The surface covered by the binder, a nanobody, is a strongly acidic, largely helical face of a plasmid stabilization protein from Planctomycetota, with a greasy patch set among its carboxylates. The structures and outcomes described here were computed, not measured: the effect of each replacement was inferred from how a structure prediction model rated the resulting interface. Whether any of these designs truly binds is unknown. Residues are numbered sequentially along each chain as shown.

Target sequence: MATVNRSARAQQDLEAILDYLDAQNPETVDRFALKFDQMCNLYAAHPHIGASAEAYATNLRHFTVWNYAIFYRPIPEGIEIIRIIHGARDLPNLFE

Starting binder sequence: QVQLVESGGGLVQAGGSLTLSCVASGRTFSTKAMGWFRQAPGKEREFVAAIYLSVGWTNYADSVKGRFTISRDDAKNTVYLQMNSLKPEETAVYYCAASRRFTSMRDLERVDYWGQGTQVTVSS

The predicted pose of the binder on its target:
Amino acid sequence: MATVNRSARAQQDLEAILDYLDAQNPETVDRFALKFDQMCNLYAAHPHIGASAEAYATNLRHFTVWNYAIFYRPIPEGIEIIRIIHGARDLPNLFE
Amino acid sequence: QVQLVESGGGLVQAGGSLTLSCVASGRTFSTKAMGWFRQAPGKEREFVAAIYLSVGWTNYADSVKGRFTISRDDAKNTVYLQMNSLKPEETAVYYCAASRRFTSMRDLERVDYWGQGTQVTVSS
Repeated sequence: MATVNRSARAQQDLEAILDYLDAQNPETVDRFALKFDQMCNLYAAHPHIGASAEAYATNLRHFTVWNYAIFYRPIPEGIEIIRIIHGARDLPNLFE
Repeated sequence: QVQLVESGGGLVQAGGSLTLSCVASGRTFSTKAMGWFRQAPGKEREFVAAIYLSVGWTNYADSVKGRFTISRDDAKNTVYLQMNSLKPEETAVYYCAASRRFTSMRDLERVDYWGQGTQVTVSS
């Protein structure tokens, strides 16, 4: 089975997001957690399908869950999540 | 309401291993996370490990990472803490904890339900 690892900083990013969403609406957290988990597992199974983010760092790739960009690197057994950043940097003409 | 019952505590030599269990009962369907805290004499209760029940994500205190493993058995509403390579400073009462919120359990204020605690004593 493909592995999803998270760096120490990505773990902190995730915890802050969970706390933020819980403060808004606890049911929103549940939906985010399930979608985030589903997408991380998809990219762990296919580590090279994420968009290149090598402008920022070697071998860095990313995908999006809601308004969060998830930056990761392929590893032999799956992926390692490096950062999870809230942002509007993804232009509509690049993703549908 | 949720009730939590810990078991598995006891005396172990430094370097030894011990497994704690926590059985949850009552309205367990509303519980989003379970975990373990510990409190040594004269110290504040501190986070040890947590597991988010719907997705299986796990978190560990830095001091125990690599030595402790949290796991669950959903059929038994039970969470386990496998403790390996125990150190004397890990002597404490270990408390099972549960939260109705899908949030970080690192903060005591996020815990909705506590067990009564089980003593773990690690002899030098």

In the starting model, four binder residues formed salt bridges with target acids: Lys32 in CDR1 with Asp30, and, in CDR3, Arg101 with Asp22, Arg106 with Glu15 and Arg110 with Asp19. The greasy patch was filled from two loops. Trp57 in CDR2 lay against the target's Leu14, Leu18, Ala33 and Phe36 and hydrogen-bonded to Asp37, while Phe102 in CDR3 met Leu18, Val29 and Ala33. Around them, Asn59 hydrogen-bonded to Glu15, Val55 touched Asp37, Thr103 touched Asp22, and the backbone of Ser104 hydrogen-bonded to Asp19. Each design below was built on the best design so far and compared with it.

## Thr103→Ser and Arg106→Glu

Relative to the best design so far, here the starting binder, Thr103→Ser with Arg106→Glu was predicted to bind better. Both positions lie in CDR3. Thr103 had only touched the target's Asp22, whereas Ser103 hydrogen-bonded to Asp19 through both its side chain and its backbone. Arg106 gave up its salt bridge with Glu15, and Glu106 sat near that residue with the same charge. The binder also settled differently: Lys32 exchanged Asp30 for Asp22, and Tyr52 gained a hydrogen bond to Glu15. The new polar contacts may have outweighed the lost salt bridge, but the two replacements were not separated. Both were carried forward.

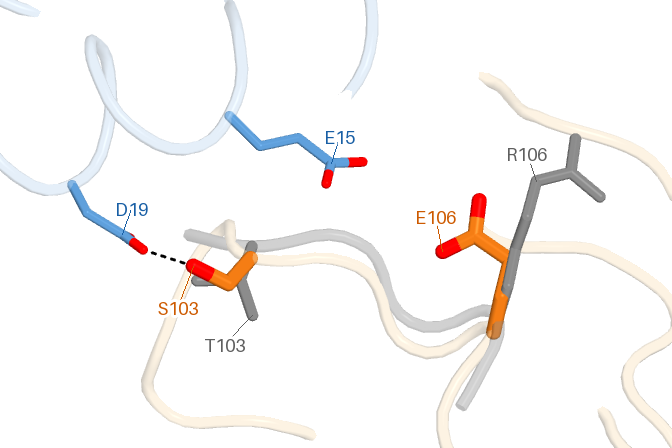
Thr103→Ser and Arg106→Glu near the target's Glu15 and Asp19, with the old side chains in gray, the new ones in orange and the target's residues in blue. Throughout, dashed lines are the polar contacts of just the one model drawn; the description keeps to bonds found in a majority of the models.

## Phe102→Ile and Ser103→Thr

Judged against the best design so far, Phe102→Ile with Ser103→Thr was predicted to confer greatly diminished binding to the target. Before the change, Phe102 lay against the target's Leu18, Asp19, Asp22 and Val29, and its backbone hydrogen-bonded to Asp19, as did that of Ser103. With both replaced, the model gave no trustworthy placement of the binder, so there are no new contacts to compare. Isoleucine is greasy but smaller than phenylalanine and not aromatic, which may have left the patch poorly filled. The share due to Thr103 is unknown. Neither replacement was kept.

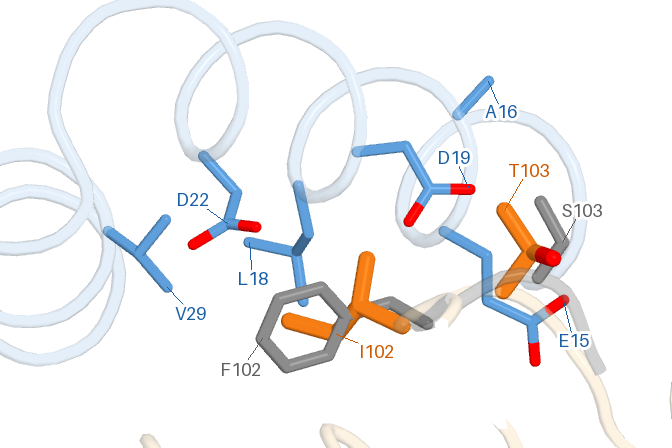
Phe102→Ile and Ser103→Thr, with the target's Glu15, Ala16, Leu18, Asp19, Asp22 and Val29.

## Asn59→Thr, Arg101→Gly and Met105→Tyr

Bearing the Asn59→Thr, Arg101→Gly and Met105→Tyr replacements, the binder was predicted to bind the target far less strongly. Little contact was at stake beforehand: since the shift in position, neither Asn59 in CDR2 nor Met105 in CDR3 had held a steady contact, and Arg101 merely grazed the target's Asp19. The model could not place the altered binder reliably. Glycine removed a positive side chain facing an acidic surface, which may have contributed, but the old contacts do not explain so large a loss. All three replacements were dropped.

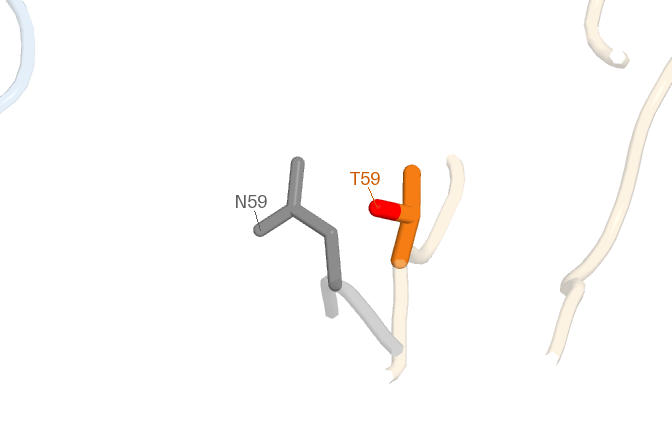
Asn59→Thr, with no target residue close enough to be drawn.

## Asn59→Thr, Ser103→Thr and Met105→Tyr

The design bearing Asn59→Thr, Ser103→Thr and Met105→Tyr was modelled as engaging the target less tightly than the best design so far. Ser103 had supplied two hydrogen bonds to the target's Asp19; Thr103 only brushed Glu15 and Asp19. Thr59 skimmed Gln11, and Tyr105 found no steady partner. The binder shifted again, returning Lys32 to Asp30 and pairing Arg110 with Asp19, at the cost of the Lys32 contact with Asp22 and the Tyr52 hydrogen bond to Glu15. The lost polar contacts around Asp19 and Glu15 probably mattered, though no single replacement can be blamed. The set was not retained.

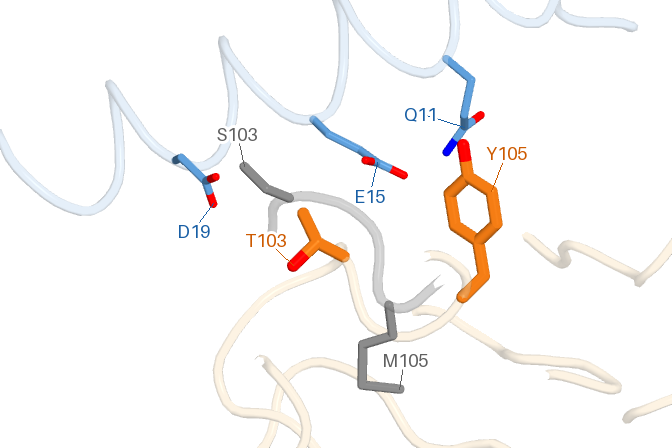
Ser103→Thr and Met105→Tyr, with the target's Gln11, Glu15 and Asp19.

## Phe29→Asp, Ser104→Leu and Met105→Tyr

Phe29→Asp, Ser104→Leu and Met105→Tyr together were predicted to make binding stronger. Position 29, in CDR1, had no steady contact with the target before or after. In CDR3, Leu104 lost the backbone hydrogen bond that Ser104 had made to the target's Glu15, but Tyr105 made one there from its own backbone and laid its side chain against Gln11. Tyr52 gained a hydrogen bond to Gln11, the backbone of Thr58 gained one to Arg6, and Glu106 no longer crowded Glu15. The broad aromatic side chain of Tyr105 plausibly helped, but the three replacements were tested only as a group. All were carried forward.

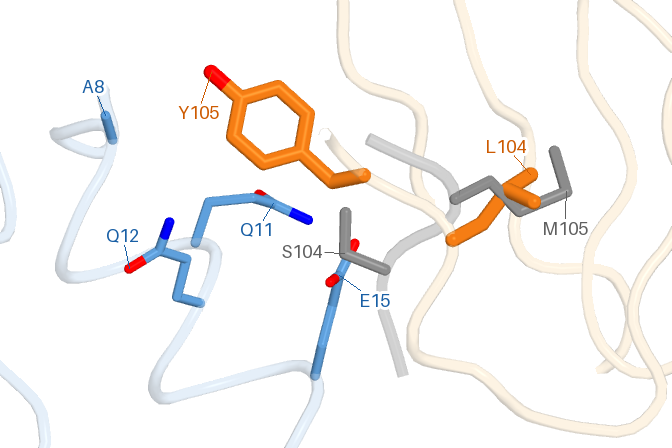
Met105→Tyr and Ser104→Leu, with the target's Ala8, Gln11, Gln12 and Glu15.

## Val55→Ile, Phe102→Thr and Tyr105→Gly

Model output for Val55→Ile, Phe102→Thr and Tyr105→Gly indicated severely impaired binding to the target. Ile55 in CDR2 kept the contact with the target's Ala33 that Val55 had made. Thr102 still reached Leu18 and Asp22 and hydrogen-bonded to Asp19 through its side chain, but lost Val29 and the backbone hydrogen bond. Gly105 only grazed Glu15, where Tyr105 had hydrogen-bonded and also covered Gln11. New polar contacts, from Ser54 to Asp30 and from Arg110 to Asp19, evidently did not compensate in the model. The likely cause is the loss of two large aromatic side chains, in unknown proportion. The best design so far was unchanged.

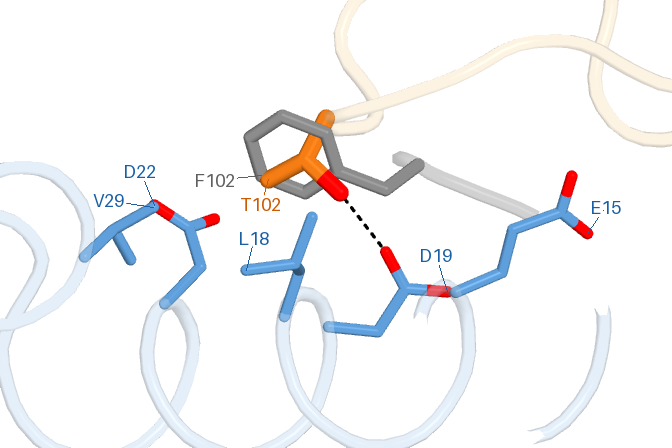
Phe102→Thr, with the target's Glu15, Leu18, Asp19, Asp22 and Val29.

## Phe102→Glu

Relative to the best design so far, Phe102→Glu was predicted to bind far worse. This replacement stood alone, so the loss belongs to it. Phe102 had sat among the target's Leu18, Asp19, Asp22 and Val29, with a backbone hydrogen bond to Asp19. Glutamate put a negative charge where the neighbors are either greasy or themselves negative, and repulsion together with lost greasy contact is the probable reason. The model found no dependable placement for the altered binder. Phe102 was retained.

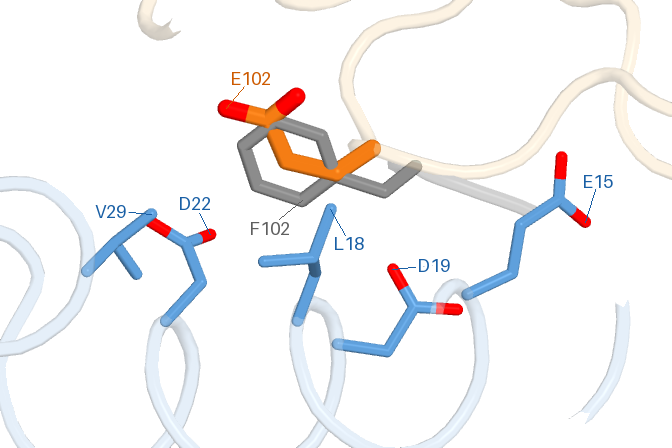
Phe102→Glu, with the target's Glu15, Leu18, Asp19, Asp22 and Val29.

## Val111→Ala

Judged against the best design so far, Val111→Ala was predicted to confer essentially no change in binding to the target. Val111 lies at the far end of CDR3 and had no steady contact with the target; nor did Ala111. Elsewhere, Arg101 formed a salt bridge with the target's Asp19 and Tyr105 reached Gln12, yet these gains brought no clear predicted benefit. Trimming a side chain that does not meet the target would be expected to matter little. The replacement was not adopted.

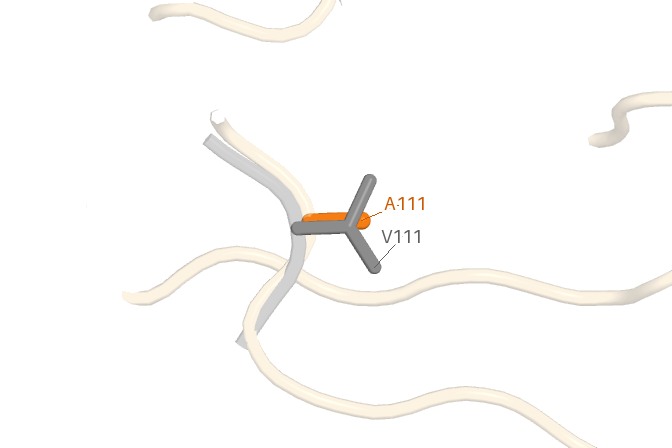
Val111→Ala, with no target residue close enough to be drawn.

## Asn59→Thr

Bearing the Asn59→Thr replacement alone, the binder was predicted to bind the target more strongly. By this stage Asn59, in CDR2, lay against the target's Gln11, and Thr59 did the same. The only other recorded difference was that Tyr105 now also touched Gln12. Threonine is smaller and less polar than asparagine, which may suit this spot, but the contacts explain the gain only in part. The same replacement had appeared in two weaker sets, both made before Tyr105 and its companions were in place. Here it was isolated, and it was carried forward.

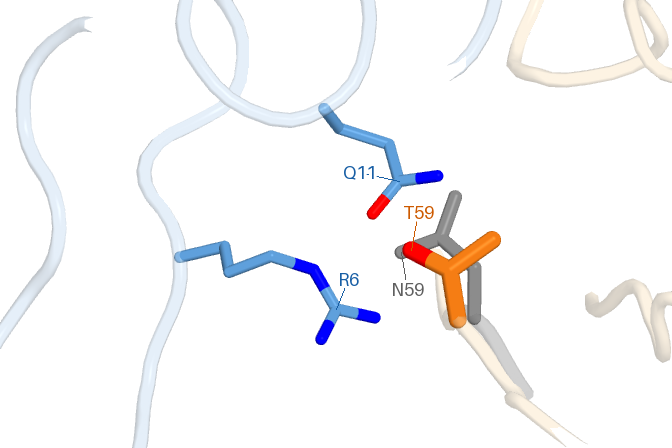
Asn59→Thr, with the target's Arg6 and Gln11.

## Lys32→Leu, Tyr52→Phe and Phe102→Val

The design bearing Lys32→Leu, Tyr52→Phe and Phe102→Val was modelled as engaging the target far less tightly than the best design so far. Each position had been in use: Lys32 formed a salt bridge with the target's Asp22, Tyr52 hydrogen-bonded to Gln11 and Glu15, and Phe102 filled the patch around Leu18 and Val29. The replacements removed a positive charge, a hydroxyl group and an aromatic ring respectively, and the model no longer placed the binder with confidence. Any of these losses could have contributed, and the set does not rank them. None was kept.

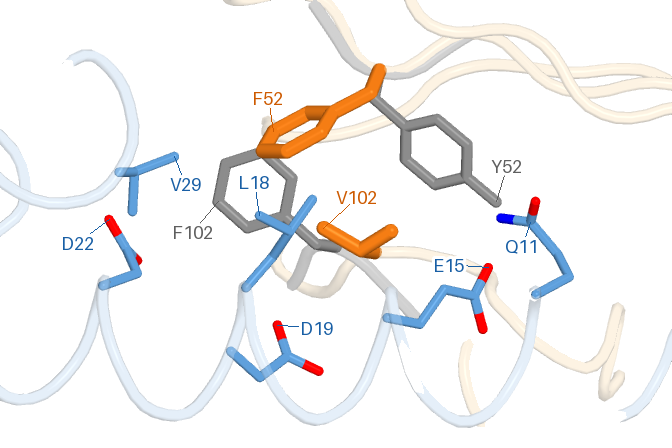
Phe102→Val and Tyr52→Phe, with the target's Gln11, Glu15, Leu18, Asp19, Asp22 and Val29.

## Thr59→Asn, Ser103→Thr and Leu108→Pro

Thr59→Asn, Ser103→Thr and Leu108→Pro together were predicted to make binding much weaker. The first simply reversed the previous gain at position 59, and Asn59 still touched the target's Gln11. Thr103 preserved both hydrogen bonds to Asp19, and position 108, in CDR3, met nothing steadily before or after. Lys32 gained contact with Asp22, while Tyr105 lost Gln12. These small differences do not account for the size of the predicted loss, and its source among the three remains open. The best design so far stood.

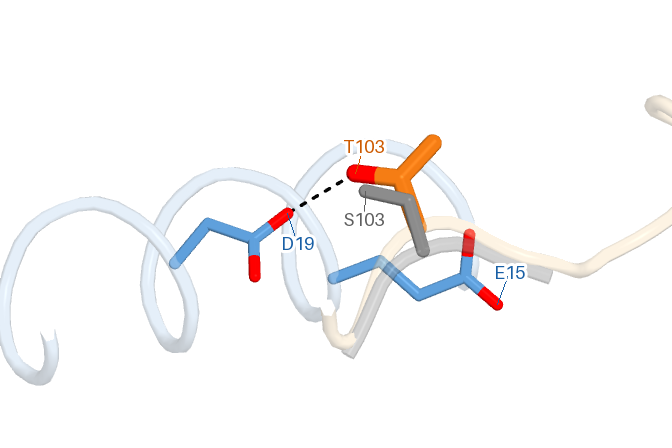
Ser103→Thr, with the target's Glu15 and Asp19.

## Arg101→Leu and Ser103→Asp

Model output for Arg101→Leu with Ser103→Asp indicated impaired binding to the target. Leu101 lay against the target's Asp19, which Arg101 had only skimmed. Ser103 had hydrogen-bonded to that same residue through side chain and backbone; Asp103 instead brought a second negative charge close to it. Tyr105 also lost its contact with Gln12. Charge repulsion at Asp19 is the most plausible reason, although Leu101 was present too. Both replacements were discarded.

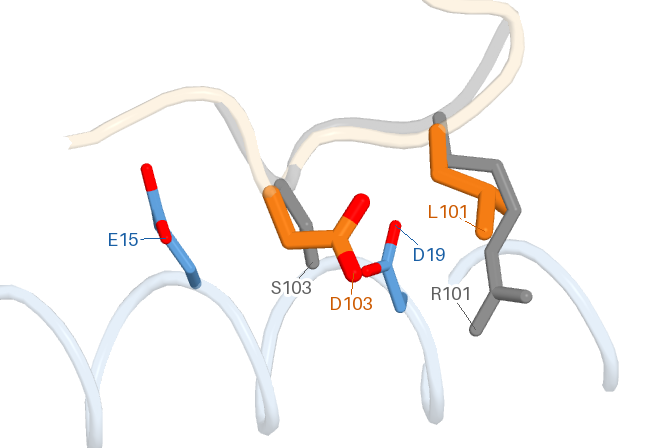
Ser103→Asp and Arg101→Leu, with the target's Glu15 and Asp19.

## Thr31→Leu, Thr59→Asn and Tyr105→Met

Relative to the best design so far, Thr31→Leu, Thr59→Asn and Tyr105→Met were predicted to bind worse. Position 31, in CDR1, had no steady contact in either design, and Asn59 rested on the target's Gln11 just as Thr59 had. The clearer change was in CDR3. Tyr105 had spread over Ala8, Gln11 and Gln12 and hydrogen-bonded to Glu15 through its backbone; Met105 touched only Glu15, and the backbone hydrogen bond from Leu104 to Glu15 also vanished. Losing the broad aromatic side chain probably contributed, as may have the return to Asn59. None of the three was retained.

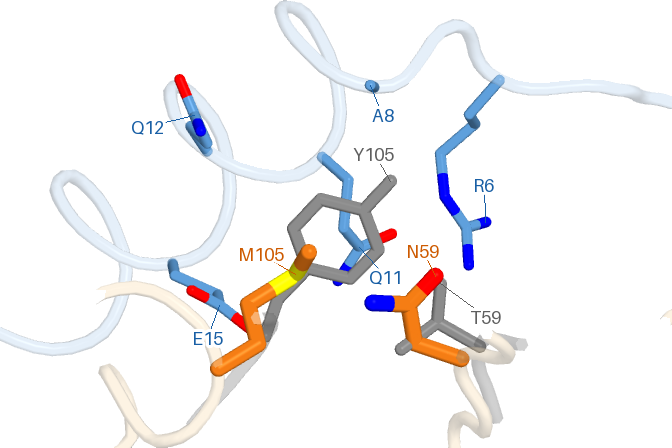
Tyr105→Met and Thr59→Asn, with the target's Arg6, Ala8, Gln11, Gln12 and Glu15.

## Phe102→Tyr and Tyr105→Thr

Judged against the best design so far, Phe102→Tyr with Tyr105→Thr was predicted to confer diminished binding to the target. Tyr102 kept much of what Phe102 had: contact with the target's Leu18, Asp19 and Asp22 and the backbone hydrogen bond to Asp19, but not Val29. Thr105 hydrogen-bonded to Glu15 through its side chain, yet no longer covered Ala8, Gln11 or Gln12. The smaller residue at 105 and the more polar ring at 102 may both have cost something; the pair does not show how much each did. Both original residues stayed.

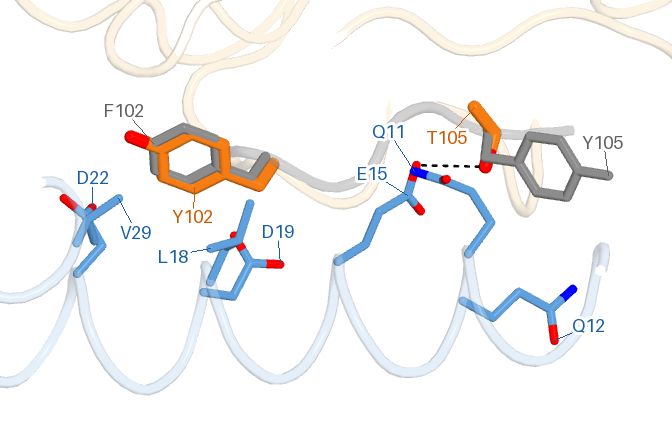
Phe102→Tyr and Tyr105→Thr, with the target's Gln11, Gln12, Glu15, Leu18, Asp19, Asp22 and Val29.

## Phe102→Leu and Tyr105→Val

Bearing the Phe102→Leu and Tyr105→Val replacements, the binder was predicted to bind the target far less strongly. Leu102 still touched the target's Leu18 and Val29, but lost Asp19, Asp22 and the backbone hydrogen bond. Val105 made no steady contact at all. The binder moved as well: Lys32 went from Asp22 back to Asp30, Val55 turned to Leu34 and Asp37, and Tyr52 lost its hydrogen bond to Gln11. Two aromatic residues had become smaller aliphatic ones, and the joint loss of ring surface is a reasonable explanation. Neither replacement was carried forward.

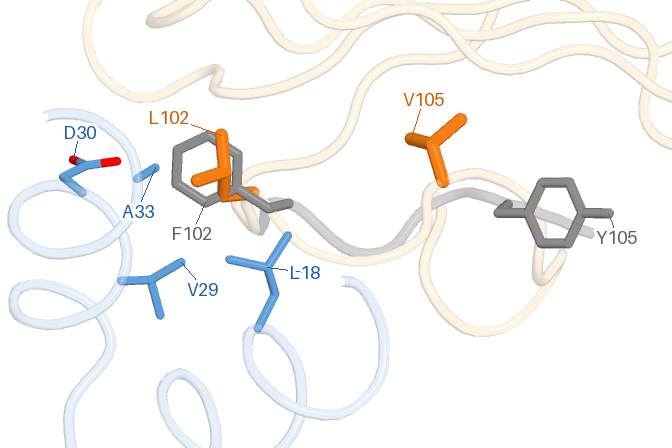
Phe102→Leu and Tyr105→Val, with the target's Leu18, Val29, Asp30 and Ala33.

## Tyr52→Trp, Ser54→Ala and Thr59→Arg

The design bearing Tyr52→Trp, Ser54→Ala and Thr59→Arg was modelled as engaging the target far less tightly than the best design so far. All three positions are in CDR2. Trp52 still lay against the target's Glu15 but lost the hydrogen bonds Tyr52 had made to Gln11 and Glu15. Ala54 grazed Asp30 much as Ser54 had, and Arg59 stayed on Gln11. In CDR3, the backbones of Leu104 and Tyr105 both let go of Glu15. The lost hydrogen bonding around Glu15 probably weighed heavily, though the bulk of Arg59 may also have intruded. The set was rejected.

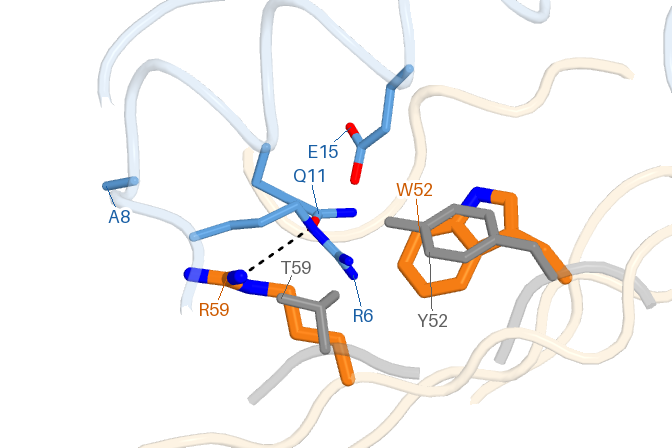
Tyr52→Trp and Thr59→Arg, with the target's Arg6, Ala8, Gln11 and Glu15.

## Arg101→Asn

Arg101→Asn was predicted to make binding no different, or nearly so. Arg101, in CDR3, had only skimmed the target's Asp19, and Asn101 did likewise. The backbone hydrogen bond from Ser103 to Asp19 disappeared, without a clear predicted penalty. Although arginine is positive and Asp19 negative, the contact was evidently too slight in the model for the lost charge to count. Arg101 was left in place.

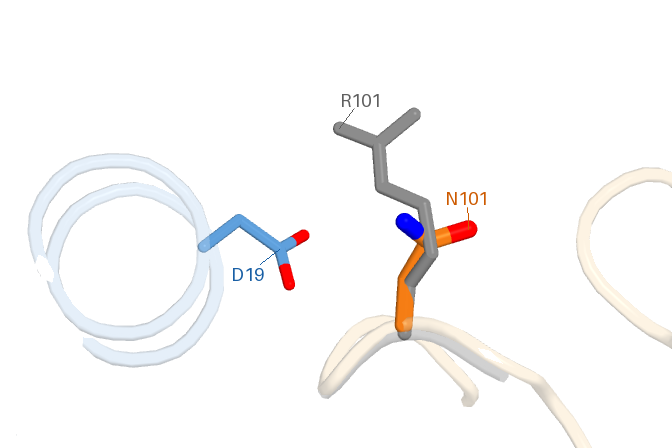
Arg101→Asn, with the target's Asp19.

## Lys32→Thr, Trp57→Ile and Phe102→Gly

Model output for Lys32→Thr, Trp57→Ile and Phe102→Gly indicated severely impaired binding to the target. Lys32 had paired with the target's Asp22, Trp57 had covered Leu14, Leu18, Ala33 and Phe36 while hydrogen-bonding to Asp37, and Phe102 had filled the neighboring space by Leu18 and Val29. The replacements took away a positive charge and two large aromatic side chains, and no reliable placement emerged. That combined loss is a sufficient explanation, but it does not divide the blame. The best design so far was unaltered.

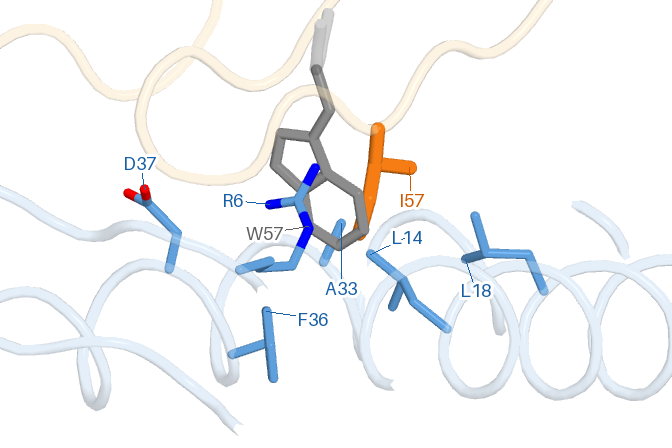
Trp57→Ile, with the target's Arg6, Leu14, Leu18, Ala33, Phe36 and Asp37.

## The resulting design

The best design overall was therefore the one completed by Asn59→Thr. It differs from the starting binder by Phe29→Asp, Asn59→Thr, Thr103→Ser, Ser104→Leu, Met105→Tyr and Arg106→Glu. It was predicted to bind far more strongly than the start, and its modelled interface was a confident one.

Final binder sequence: QVQLVESGGGLVQAGGSLTLSCVASGRTDSTKAMGWFRQAPGKEREFVAAIYLSVGWTTYADSVKGRFTISRDDAKNTVYLQMNSLKPEETAVYYCAASRRFSLYEDLERVDYWGQGTQVTVSS

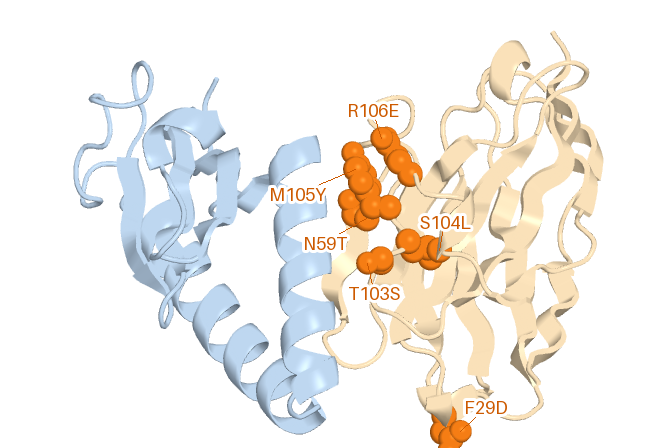
The whole final complex, with the target in pale blue, the binder in pale orange and the side chains that differ from the start as orange spheres.

## What this surface favors in a binder

The predictions favor a large, nonpolar aromatic residue at position 102, set against the target's Leu18 and Val29. Phenylalanine was never bettered there. Glutamate failed on its own, and isoleucine, valine, leucine, threonine and glycine all appeared in much weaker designs; tyrosine appeared in a less severe loss, though always alongside another replacement. Trp57 seems to do similar work over Leu14, Leu18, Ala33 and Phe36, but its only replacement came in a group.

Tyrosine is favored at position 105, where it covers Ala8, Gln11 and Gln12. It arrived in a successful group, and glycine, methionine, threonine and valine each accompanied a loss, but it was never tested alone and did not help in two earlier settings. Tyr52 appears useful for its hydrogen bonds to Gln11 and Glu15, with the same reservation about grouped changes. At position 59, small threonine has the firmest support, having improved on asparagine by itself.

Against the target's acids, the predictions favor a positive residue at position 32, facing Asp22, and a small hydroxyl-bearing residue at 103, beside Asp19. Serine is the safer choice at 103, since threonine occurred only in weaker designs, though never alone. New negative charge at 102 or 103 is best avoided. Glu106 shows that this is not a blanket rule, since it entered with a favorable pair. Positions 101 and 111 tolerated a single mild replacement each, and so offer freedom more than leverage.